# A nanobody against a LuxR-type helix-turn-helix protein

The surface covered by this nanobody was a largely hydrophobic patch of helices, bordered by a short polar loop with backbone groups available for hydrogen bonding. It belonged to an HTH luxR-type domain-containing protein from Bacillota.

Target sequence: MSTYRPEKILDRLTPREIELLQKLVQSQSMKELAKELYISERTLYNHLTNIYSKLDASNLIEAYNKAMELGYINPVM

Starting nanobody: QVQLVQSGGGLVQAGGSLRLSCAASVRISDIFKIGWYRQAPGKQRELVADIIAGSRTNYADSGKGRFTISRDNAKNTVYLQMNRLKPEDTAVYYCHAWSLGDIDFGAWGQGTQVTVSS

This is the structural model for those sequences.
Amino acid sequence: MSTYRPEKILDRLTPREIELLQKLVQSQSMKELAKELYISERTLYNHLTNIYSKLDASNLIEAYNKAMELGYINPVM
Amino acid sequence: QVQLVQSGGGLVQAGGSLRLSCAASVRISDIFKIGWYRQAPGKQRELVADIIAGSRTNYADSGKGRFTISRDNAKNTVYLQMNRLKPEDTAVYYCHAWSLGDIDFGAWGQGTQVTVSS
Repeated sequence: MSTYRPEKILDRLTPREIELLQKLVQSQSMKELAKELYISERTLYNHLTNIYSKLDASNLIEAYNKAMELGYINPVM
Repeated sequence: QVQLVQSGGGLVQAGGSLRLSCAASVRISDIFKIGWYRQAPGKQRELVADIIAGSRTNYADSGKGRFTISRDNAKNTVYLQMNRLKPEDTAVYYCHAWSLGDIDFGAWGQGTQVTVSS
């Protein structure tokens, strides 16, 4: 039997983070997206930073595509 | 400062075709969302089609099956091919793009009139 040591536990996306990614396709701006989520733009950037970290992504395009690949969001609108 | 320069448009008879162009001052492969909206007099601006996350296309029902959005990354240009045009398609068409990350921006093109006569 192999000795197992836990790797770094990767946090899953929260429901709020998933909601953010889902609303991206409908939004026309950062300000509109923040308004739809009932948060400030600063809070929105904080959410994005956390999403990038959890998905090991460097930008929004990469994060969105990784979220689809991992099944957090559907490819259909 | 990102600029979107539109071309194409004009007057066409019902059943005809037009191709709209939107040239961006940045690489469109780096833009999260770029596409087309339209606004007829007295109506709200509505989505027509866009390209999301570098490759996914999305179409509003009003033009689905008749309109095709495409891109040419080498020319930094997005196109809207509109076929089988109807008088109801008469509107000012606007290119729109936004992105977050290395470059955070939102921009609208200047608008181009499309008029479809019966």

All structures and binding changes described here were computational predictions, not experimental observations. Residues are numbered sequentially along each chain, without an antibody numbering scheme.

The target's helices supplied Leu24, Val25, Met30, Leu60, Ile61, Tyr64 and Met68, while its loop ran from Ser27 to Ser29. The nanobody met this surface with all three binding loops, CDR1, CDR2 and CDR3. Each mutant was made from, and compared with, the best design so far, called the current lead.

## CDR3 and CDR1 on the hydrophobic patch

The first mutant had isoleucine in place of Thr57 in CDR2 and arginine in place of Trp98 in CDR3, and was far less likely to bind, by the model. Thr57 had made no lasting contact, but Trp98 had lain against target Leu24 and the stretch from Ser27 to Met30. The mutant could not be placed reliably on the target, perhaps because a flexible, charged chain poorly imitates a broad aromatic ring.

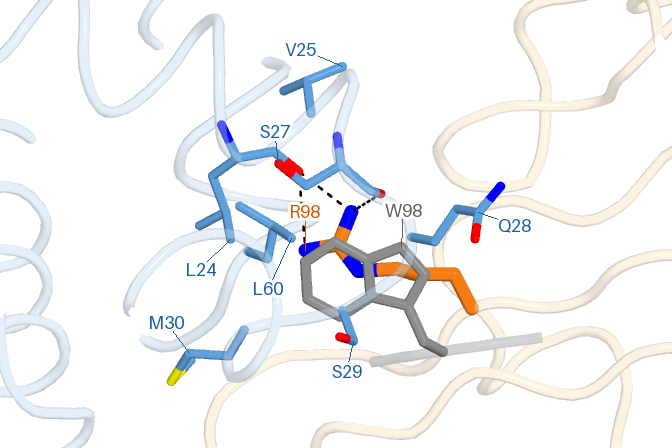
Arginine (orange) in place of Trp98 (gray), with target residues including Leu24, Gln28 and Met30 in blue. Here and below, any dashes link polar atoms that lie close in one sampled model; a bond that most other predictions lack is treated as absent in the text.

With isoleucine in place of Leu100 and glutamate in place of Asp104, both in CDR3, the predicted effect was negative. Leu100 had rested on target Met30 and Leu60, whereas Asp104 had no regular partner. Both replacements were conservative, yet no dependable complex emerged, leaving the cause unclear.

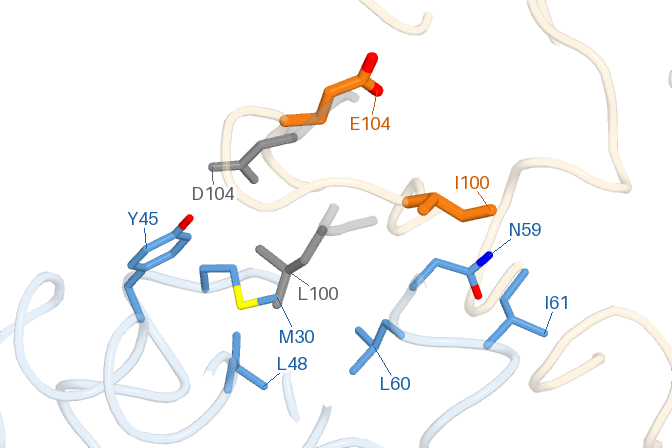
Isoleucine in place of Leu100 and glutamate in place of Asp104, near target Met30, Tyr45 and Leu60.

Combining arginine in place of Trp98 with isoleucine in place of Leu100 made binding less likely, by the model. Both original side chains had touched target Met30, so the pair may have disturbed how CDR3 fitted around it. The mutant's position on the target was uncertain.

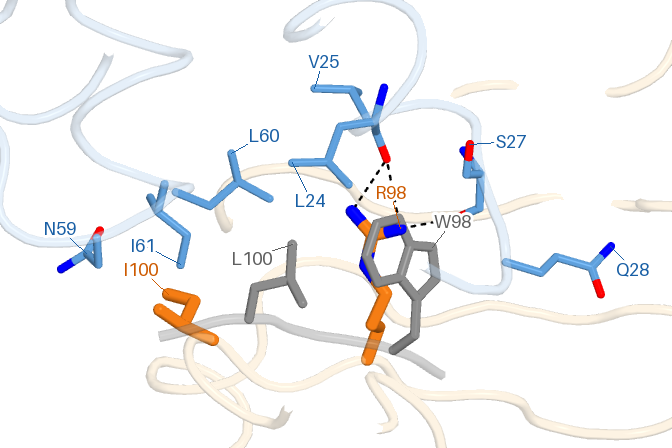
Arginine in place of Trp98 and isoleucine in place of Leu100, near target Leu24, Gln28 and Leu60.

In CDR1, lysine in place of Asp30 and methionine in place of Phe32 had a strongly negative predicted effect. Asp30 had only grazed target Ile61, but Phe32 had nestled among target Leu24, Leu60, Ile61 and Tyr64. Methionine is hydrophobic but lacks a rigid, flat ring, which may explain why no convincing arrangement was found.

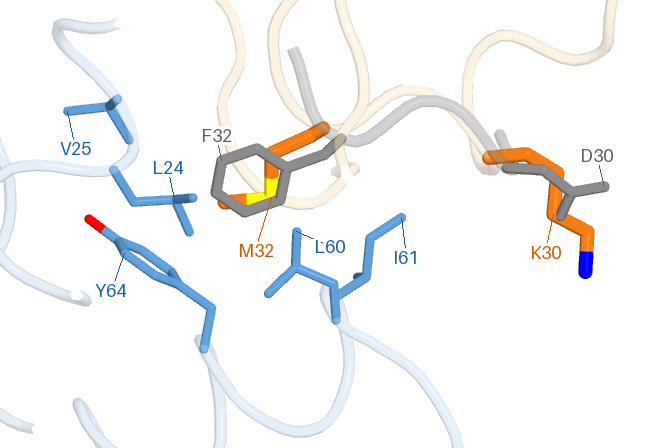
Methionine in place of Phe32 and lysine in place of Asp30, near target Leu24, Ile61 and Tyr64.

A mutant with serine in place of Phe32 and asparagine in place of Trp98 was much less likely to bind, by the model. The aromatic rings that had shared target Leu24 gave way to smaller polar groups. These presumably covered the hydrophobic patch poorly, and the binding geometry was unresolved.

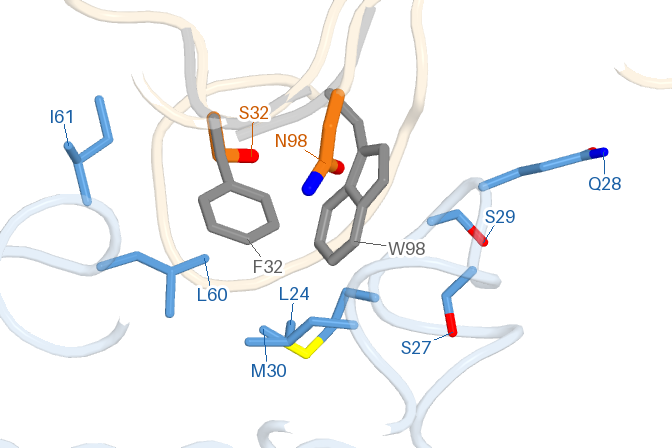
Asparagine in place of Trp98 and serine in place of Phe32, overlaid on the current lead's pose near target Leu24, Met30 and Leu60.

## CDR2 and its neighbours in the interface

For serine in place of Ala53 and alanine in place of Arg56, both in CDR2, the predicted effect was strongly negative. Ala53 had sat against target Tyr64, and Arg56 had stretched along target Met68 and Pro75. Added polarity at one site or lost reach at the other could have mattered, but there was no trustworthy structure to consult.

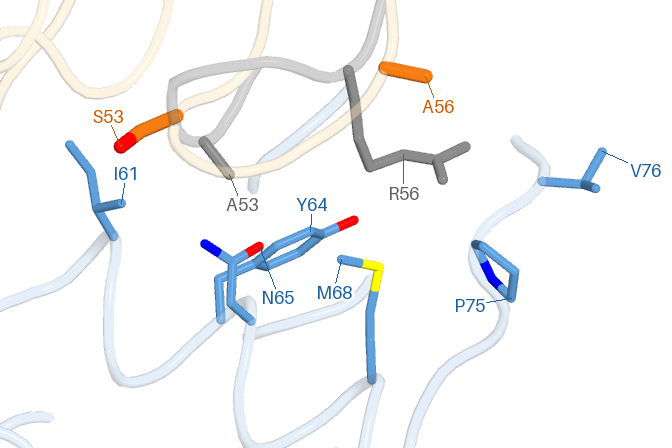
Alanine in place of Arg56 and serine in place of Ala53, overlaid on the current lead's pose near target Tyr64, Met68 and Pro75.

Serine in place of Asp30, together with tyrosine in place of Asp50 in CDR2, left the nanobody about as likely to bind, by the model. Ser30 brushed target Ile61 as aspartate had, and Tyr50 just reached target Val25 and Val76 from a previously idle position. The backbone of binder Ala53 also gained a hydrogen bond to target Asn65. These additions apparently counted for little, and the starting design remained the current lead.

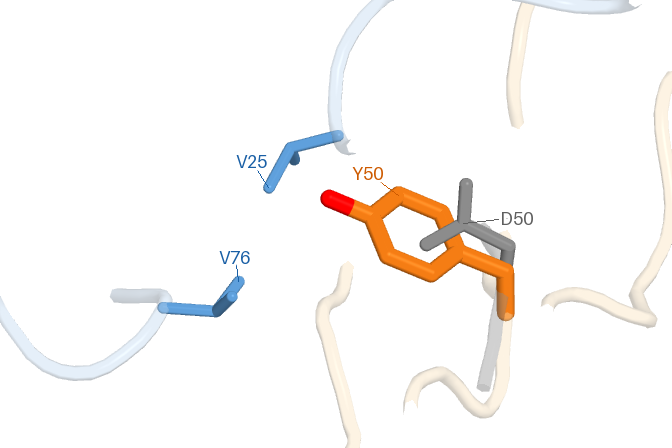
Tyrosine in place of Asp50, beside target Val25 and Val76.

When tyrosine in place of Asp50 came with arginine in place of Trp98, the predicted effect was strongly negative. No reliable complex was obtained. Since Tyr50 had been tolerated in the preceding mutant, the likelier cause was the loss of tryptophan's broad contact with the target loop.

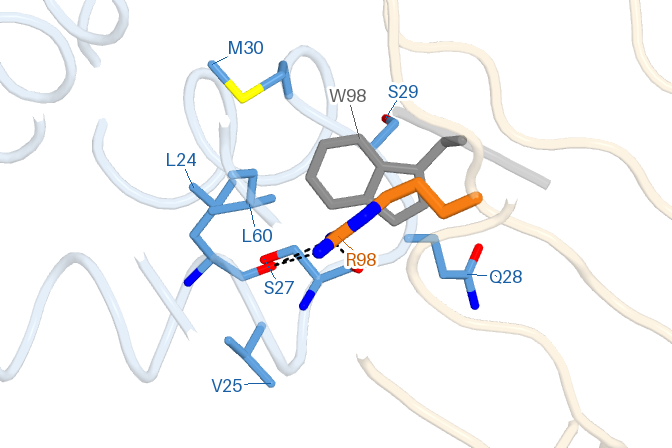
Arginine in place of Trp98, beside target Leu24 and Ser27 through Met30.

By the model, tyrosine in place of Phe32 and aspartate in place of Ala53 made binding far less likely. Both original residues had leaned on target Tyr64. The replacements would have brought a hydroxyl and a negative charge to a mostly nonpolar surface, where shedding their water is costly. This remained an inference, as the mutant had no well-defined placement.

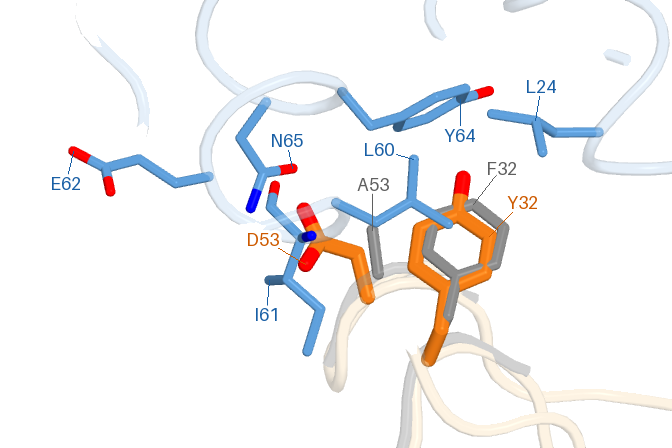
Tyrosine in place of Phe32 and aspartate in place of Ala53, overlaid on the current lead's pose near target Ile61, Glu62 and Tyr64.

The next mutant carried threonine in place of Lys33 in CDR1 and glutamine in place of Arg56, with a large negative predicted effect. Lys33 had donated hydrogen bonds to the backbone of target Val25 and Ser27, which threonine was probably too short to reach. Glutamine might also have altered the contact with target Met68 and Pro75. The complex was too uncertain to separate these possibilities.

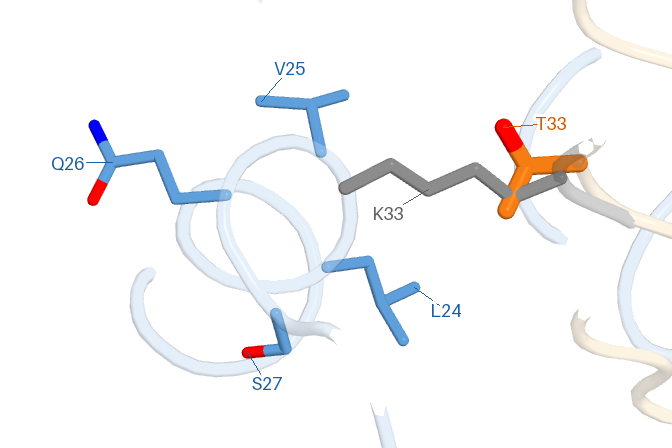
Threonine in place of Lys33, overlaid on the current lead's pose near target Leu24 through Ser27.

Arginine in place of Asn58 in CDR2 and glutamate in place of Asp104 made the nanobody more likely to bind, by the model. Asn58 had merely skimmed target Met77, whereas Arg58 lay against target Val25 and hydrogen-bonded to its backbone. Glu104 did the same at target Met30, which aspartate had not engaged, and the backbone of binder Ala53 bonded to target Asn65. The longer side chains seemed to bridge gaps that the shorter ones could not. This mutant became the current lead.

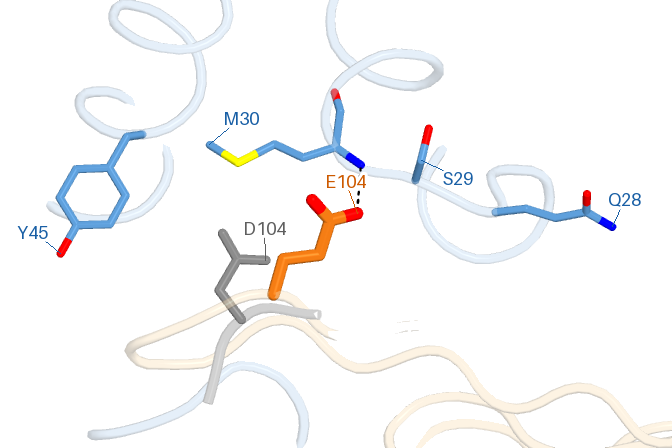
Glutamate in place of Asp104, near target Ser29, Met30 and Tyr45.

## CDR1 and the helical face

On this background, glycine in place of Asp30 and valine in place of Phe32 had a strongly negative predicted effect. Valine was probably too small to fill the ring's space between target Leu24 and Tyr64, while glycine may have loosened CDR1 beside target Ile61. The model settled on no clear orientation.

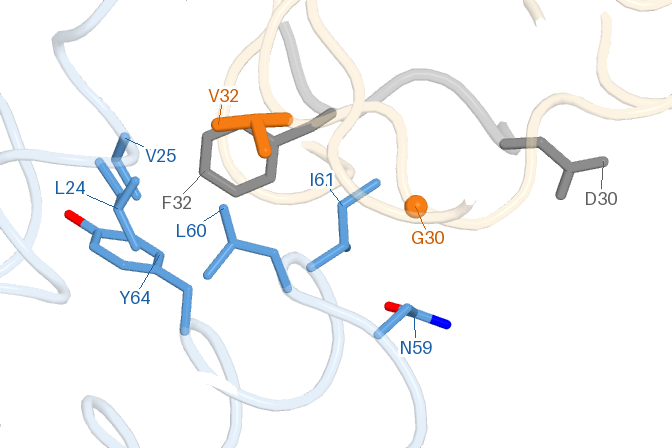
Valine in place of Phe32 and glycine in place of Asp30, near target Leu24, Ile61 and Tyr64.

With tryptophan in place of Phe32 and tyrosine in place of Arg58, binding was far less likely, by the model. The larger ring may have crowded phenylalanine's hydrophobic site, but the arginine that bonded to target Val25 was removed at the same time. No credible structure resulted, and neither replacement could be blamed alone.

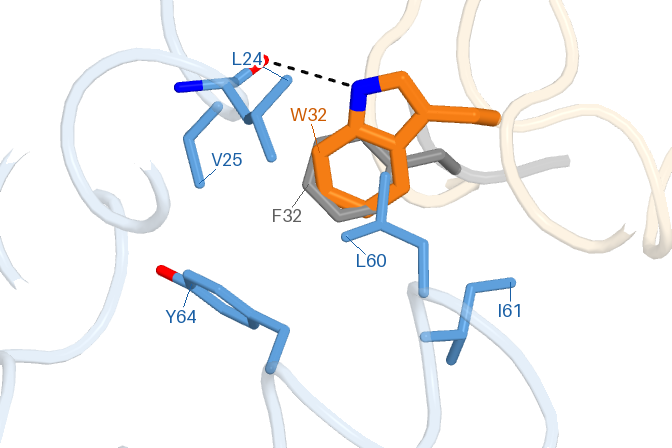
Tryptophan in place of Phe32, among target Leu24, Leu60, Ile61 and Tyr64.

## CDR3 along the target loop

The predicted effect of methionine in place of Ser29 in CDR1 and tyrosine in place of Glu104 was negative. Binder position 29 kept its faint contact with target Ile61. Tyr104 rested against target Tyr45 and hydrogen-bonded to it, giving up glutamate's hold on target Met30. The exchange suggested that a new contact can be worth less than the one it displaces.

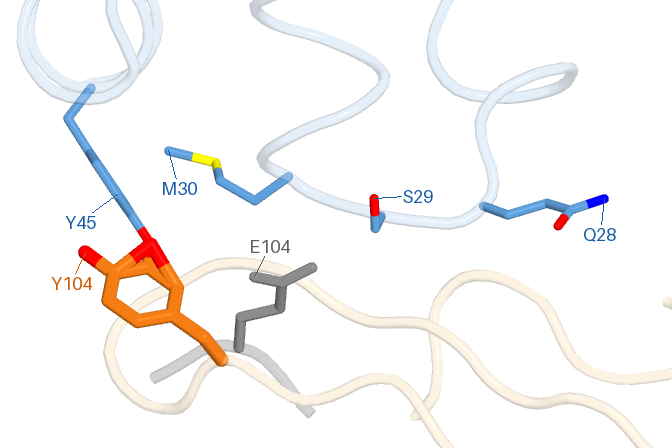
Tyrosine in place of Glu104, near target Met30 and Tyr45.

Glutamate in place of Asp30 and isoleucine in place of Gly106 in CDR3 gave a positive predicted effect. Glu30, like aspartate, scarcely reached target Ile61. Ile106, however, settled against target Ser29, where glycine had offered no side chain. That added packing was a plausible source of the gain, although it was not tested alone. Both replacements passed into the current lead.

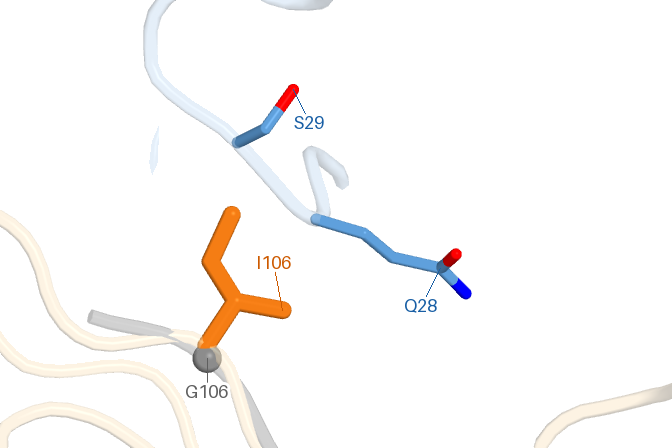
Isoleucine in place of Gly106, beside target Gln28 and Ser29.

A nanobody with threonine in place of its own Ser29 and arginine in place of Trp98 was much less likely to bind, by the model. It could not be positioned with confidence. The serine had hardly touched target Ile61, so suspicion again fell on losing the tryptophan that lined the target loop.

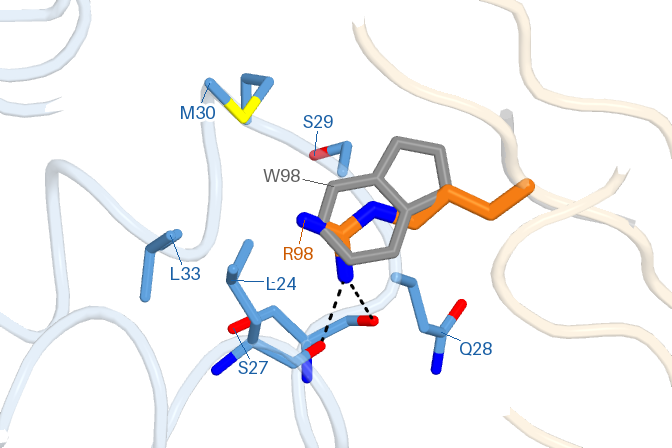
Arginine in place of Trp98, near target Leu24, Gln28, Met30 and Leu33.

Arginine in place of Trp98 and isoleucine in place of Leu100 were then paired in the current lead, and the predicted effect was strongly negative. Arg98 hydrogen-bonded to target Ser27 and the backbone of Leu24 and still lay along Gln28 and Ser29, but lacked tryptophan's packing against Leu24 and Met30. Leu100, by now touching target Met30 and Tyr45, became an isoleucine touching Leu60. Binder Phe32 also lost target Ile61, and binder Trp108 lost target Gln28. The new hydrogen bonds apparently did not repay the lost packing.

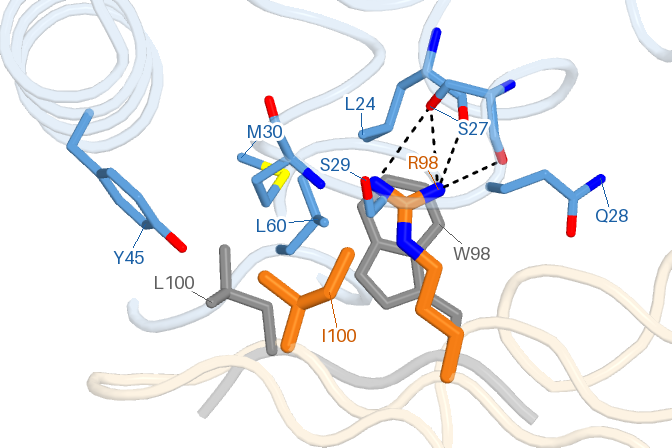
Arginine in place of Trp98 and isoleucine in place of Leu100, near target Leu24, Ser27, Met30 and Leu60.

With threonine in place of Ser55 in CDR2 and isoleucine in place of Leu100, the nanobody was more likely to bind, by the model. Ser55 had lacked a stable partner, whereas Thr55 touched and hydrogen-bonded to target Asn65. Ile100 kept target Met30 and exchanged Tyr45 for Leu60. Binder Lys33 gained a bond to the backbone of target Leu24, and binder Ile52 and Ala53 reached target Tyr64 and Ile61, respectively. Although binder Arg58 lost target Val76 and binder Trp108 lost target Gln28, CDR2 appeared to sit more snugly on the helices. Both replacements were kept.

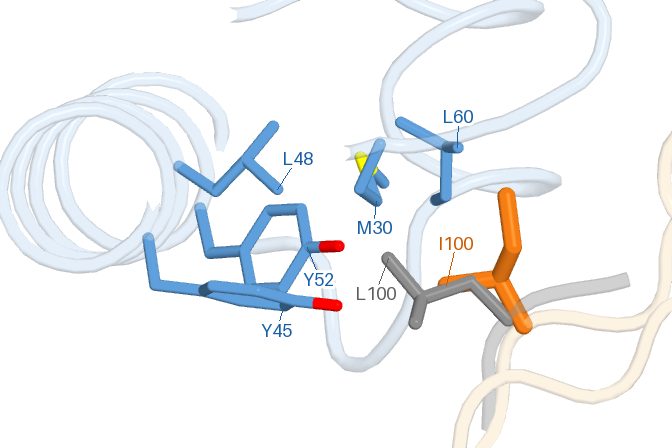
Isoleucine in place of Leu100, near target Met30, Tyr45 and Leu60.

## The interface as a whole

This last mutant was the best design overall, and far more likely to bind than the starting nanobody, by the model. It carried Glu30, Thr55, Arg58, Ile100, Glu104 and Ile106.

Final sequence: QVQLVQSGGGLVQAGGSLRLSCAASVRISEIFKIGWYRQAPGKQRELVADIIAGTRTRYADSGKGRFTISRDNAKNTVYLQMNRLKPEDTAVYYCHAWSIGDIEFIAWGQGTQVTVSS

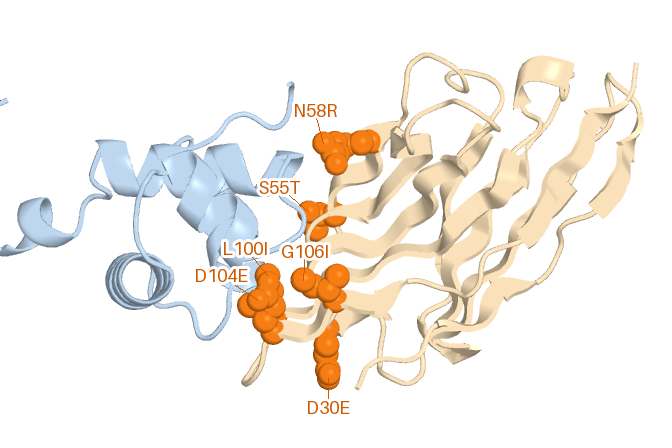
The final complex, with the target pale blue, the nanobody pale orange and the side chains that differ from the start as orange spheres.

The predictions favored a binder with an aromatic core: phenylalanine at position 32 among target Leu24, Leu60, Ile61 and Tyr64, and tryptophan at 98 along the target loop. Around it they favored aliphatic side chains at binder positions 52, 53 and 100, a lysine at 33 to reach the target backbone, and framework Tyr37 against target Gln28.

Predicted gains came with larger side chains at previously underused binder positions: Arg58 and Glu104 reaching the backbone of target Val25 and Met30, Thr55 meeting target Asn65, and Ile106 covering target Ser29. Replacements always came in pairs, so individual contributions remained inferences. Context mattered too, since Ile100 and Glu104 were unfavorable together in the starting design yet both belonged to the best one, a difference the contacts did not explain.

Binder position 30 tolerated some variety, but every mutant that altered Phe32 or Trp98 was less likely to bind, by the model, as were the few that changed Lys33, Ala53 or Arg56. The predictions therefore favored extending the edges of the interface while avoiding changes of size, added polarity or charge in its aromatic core.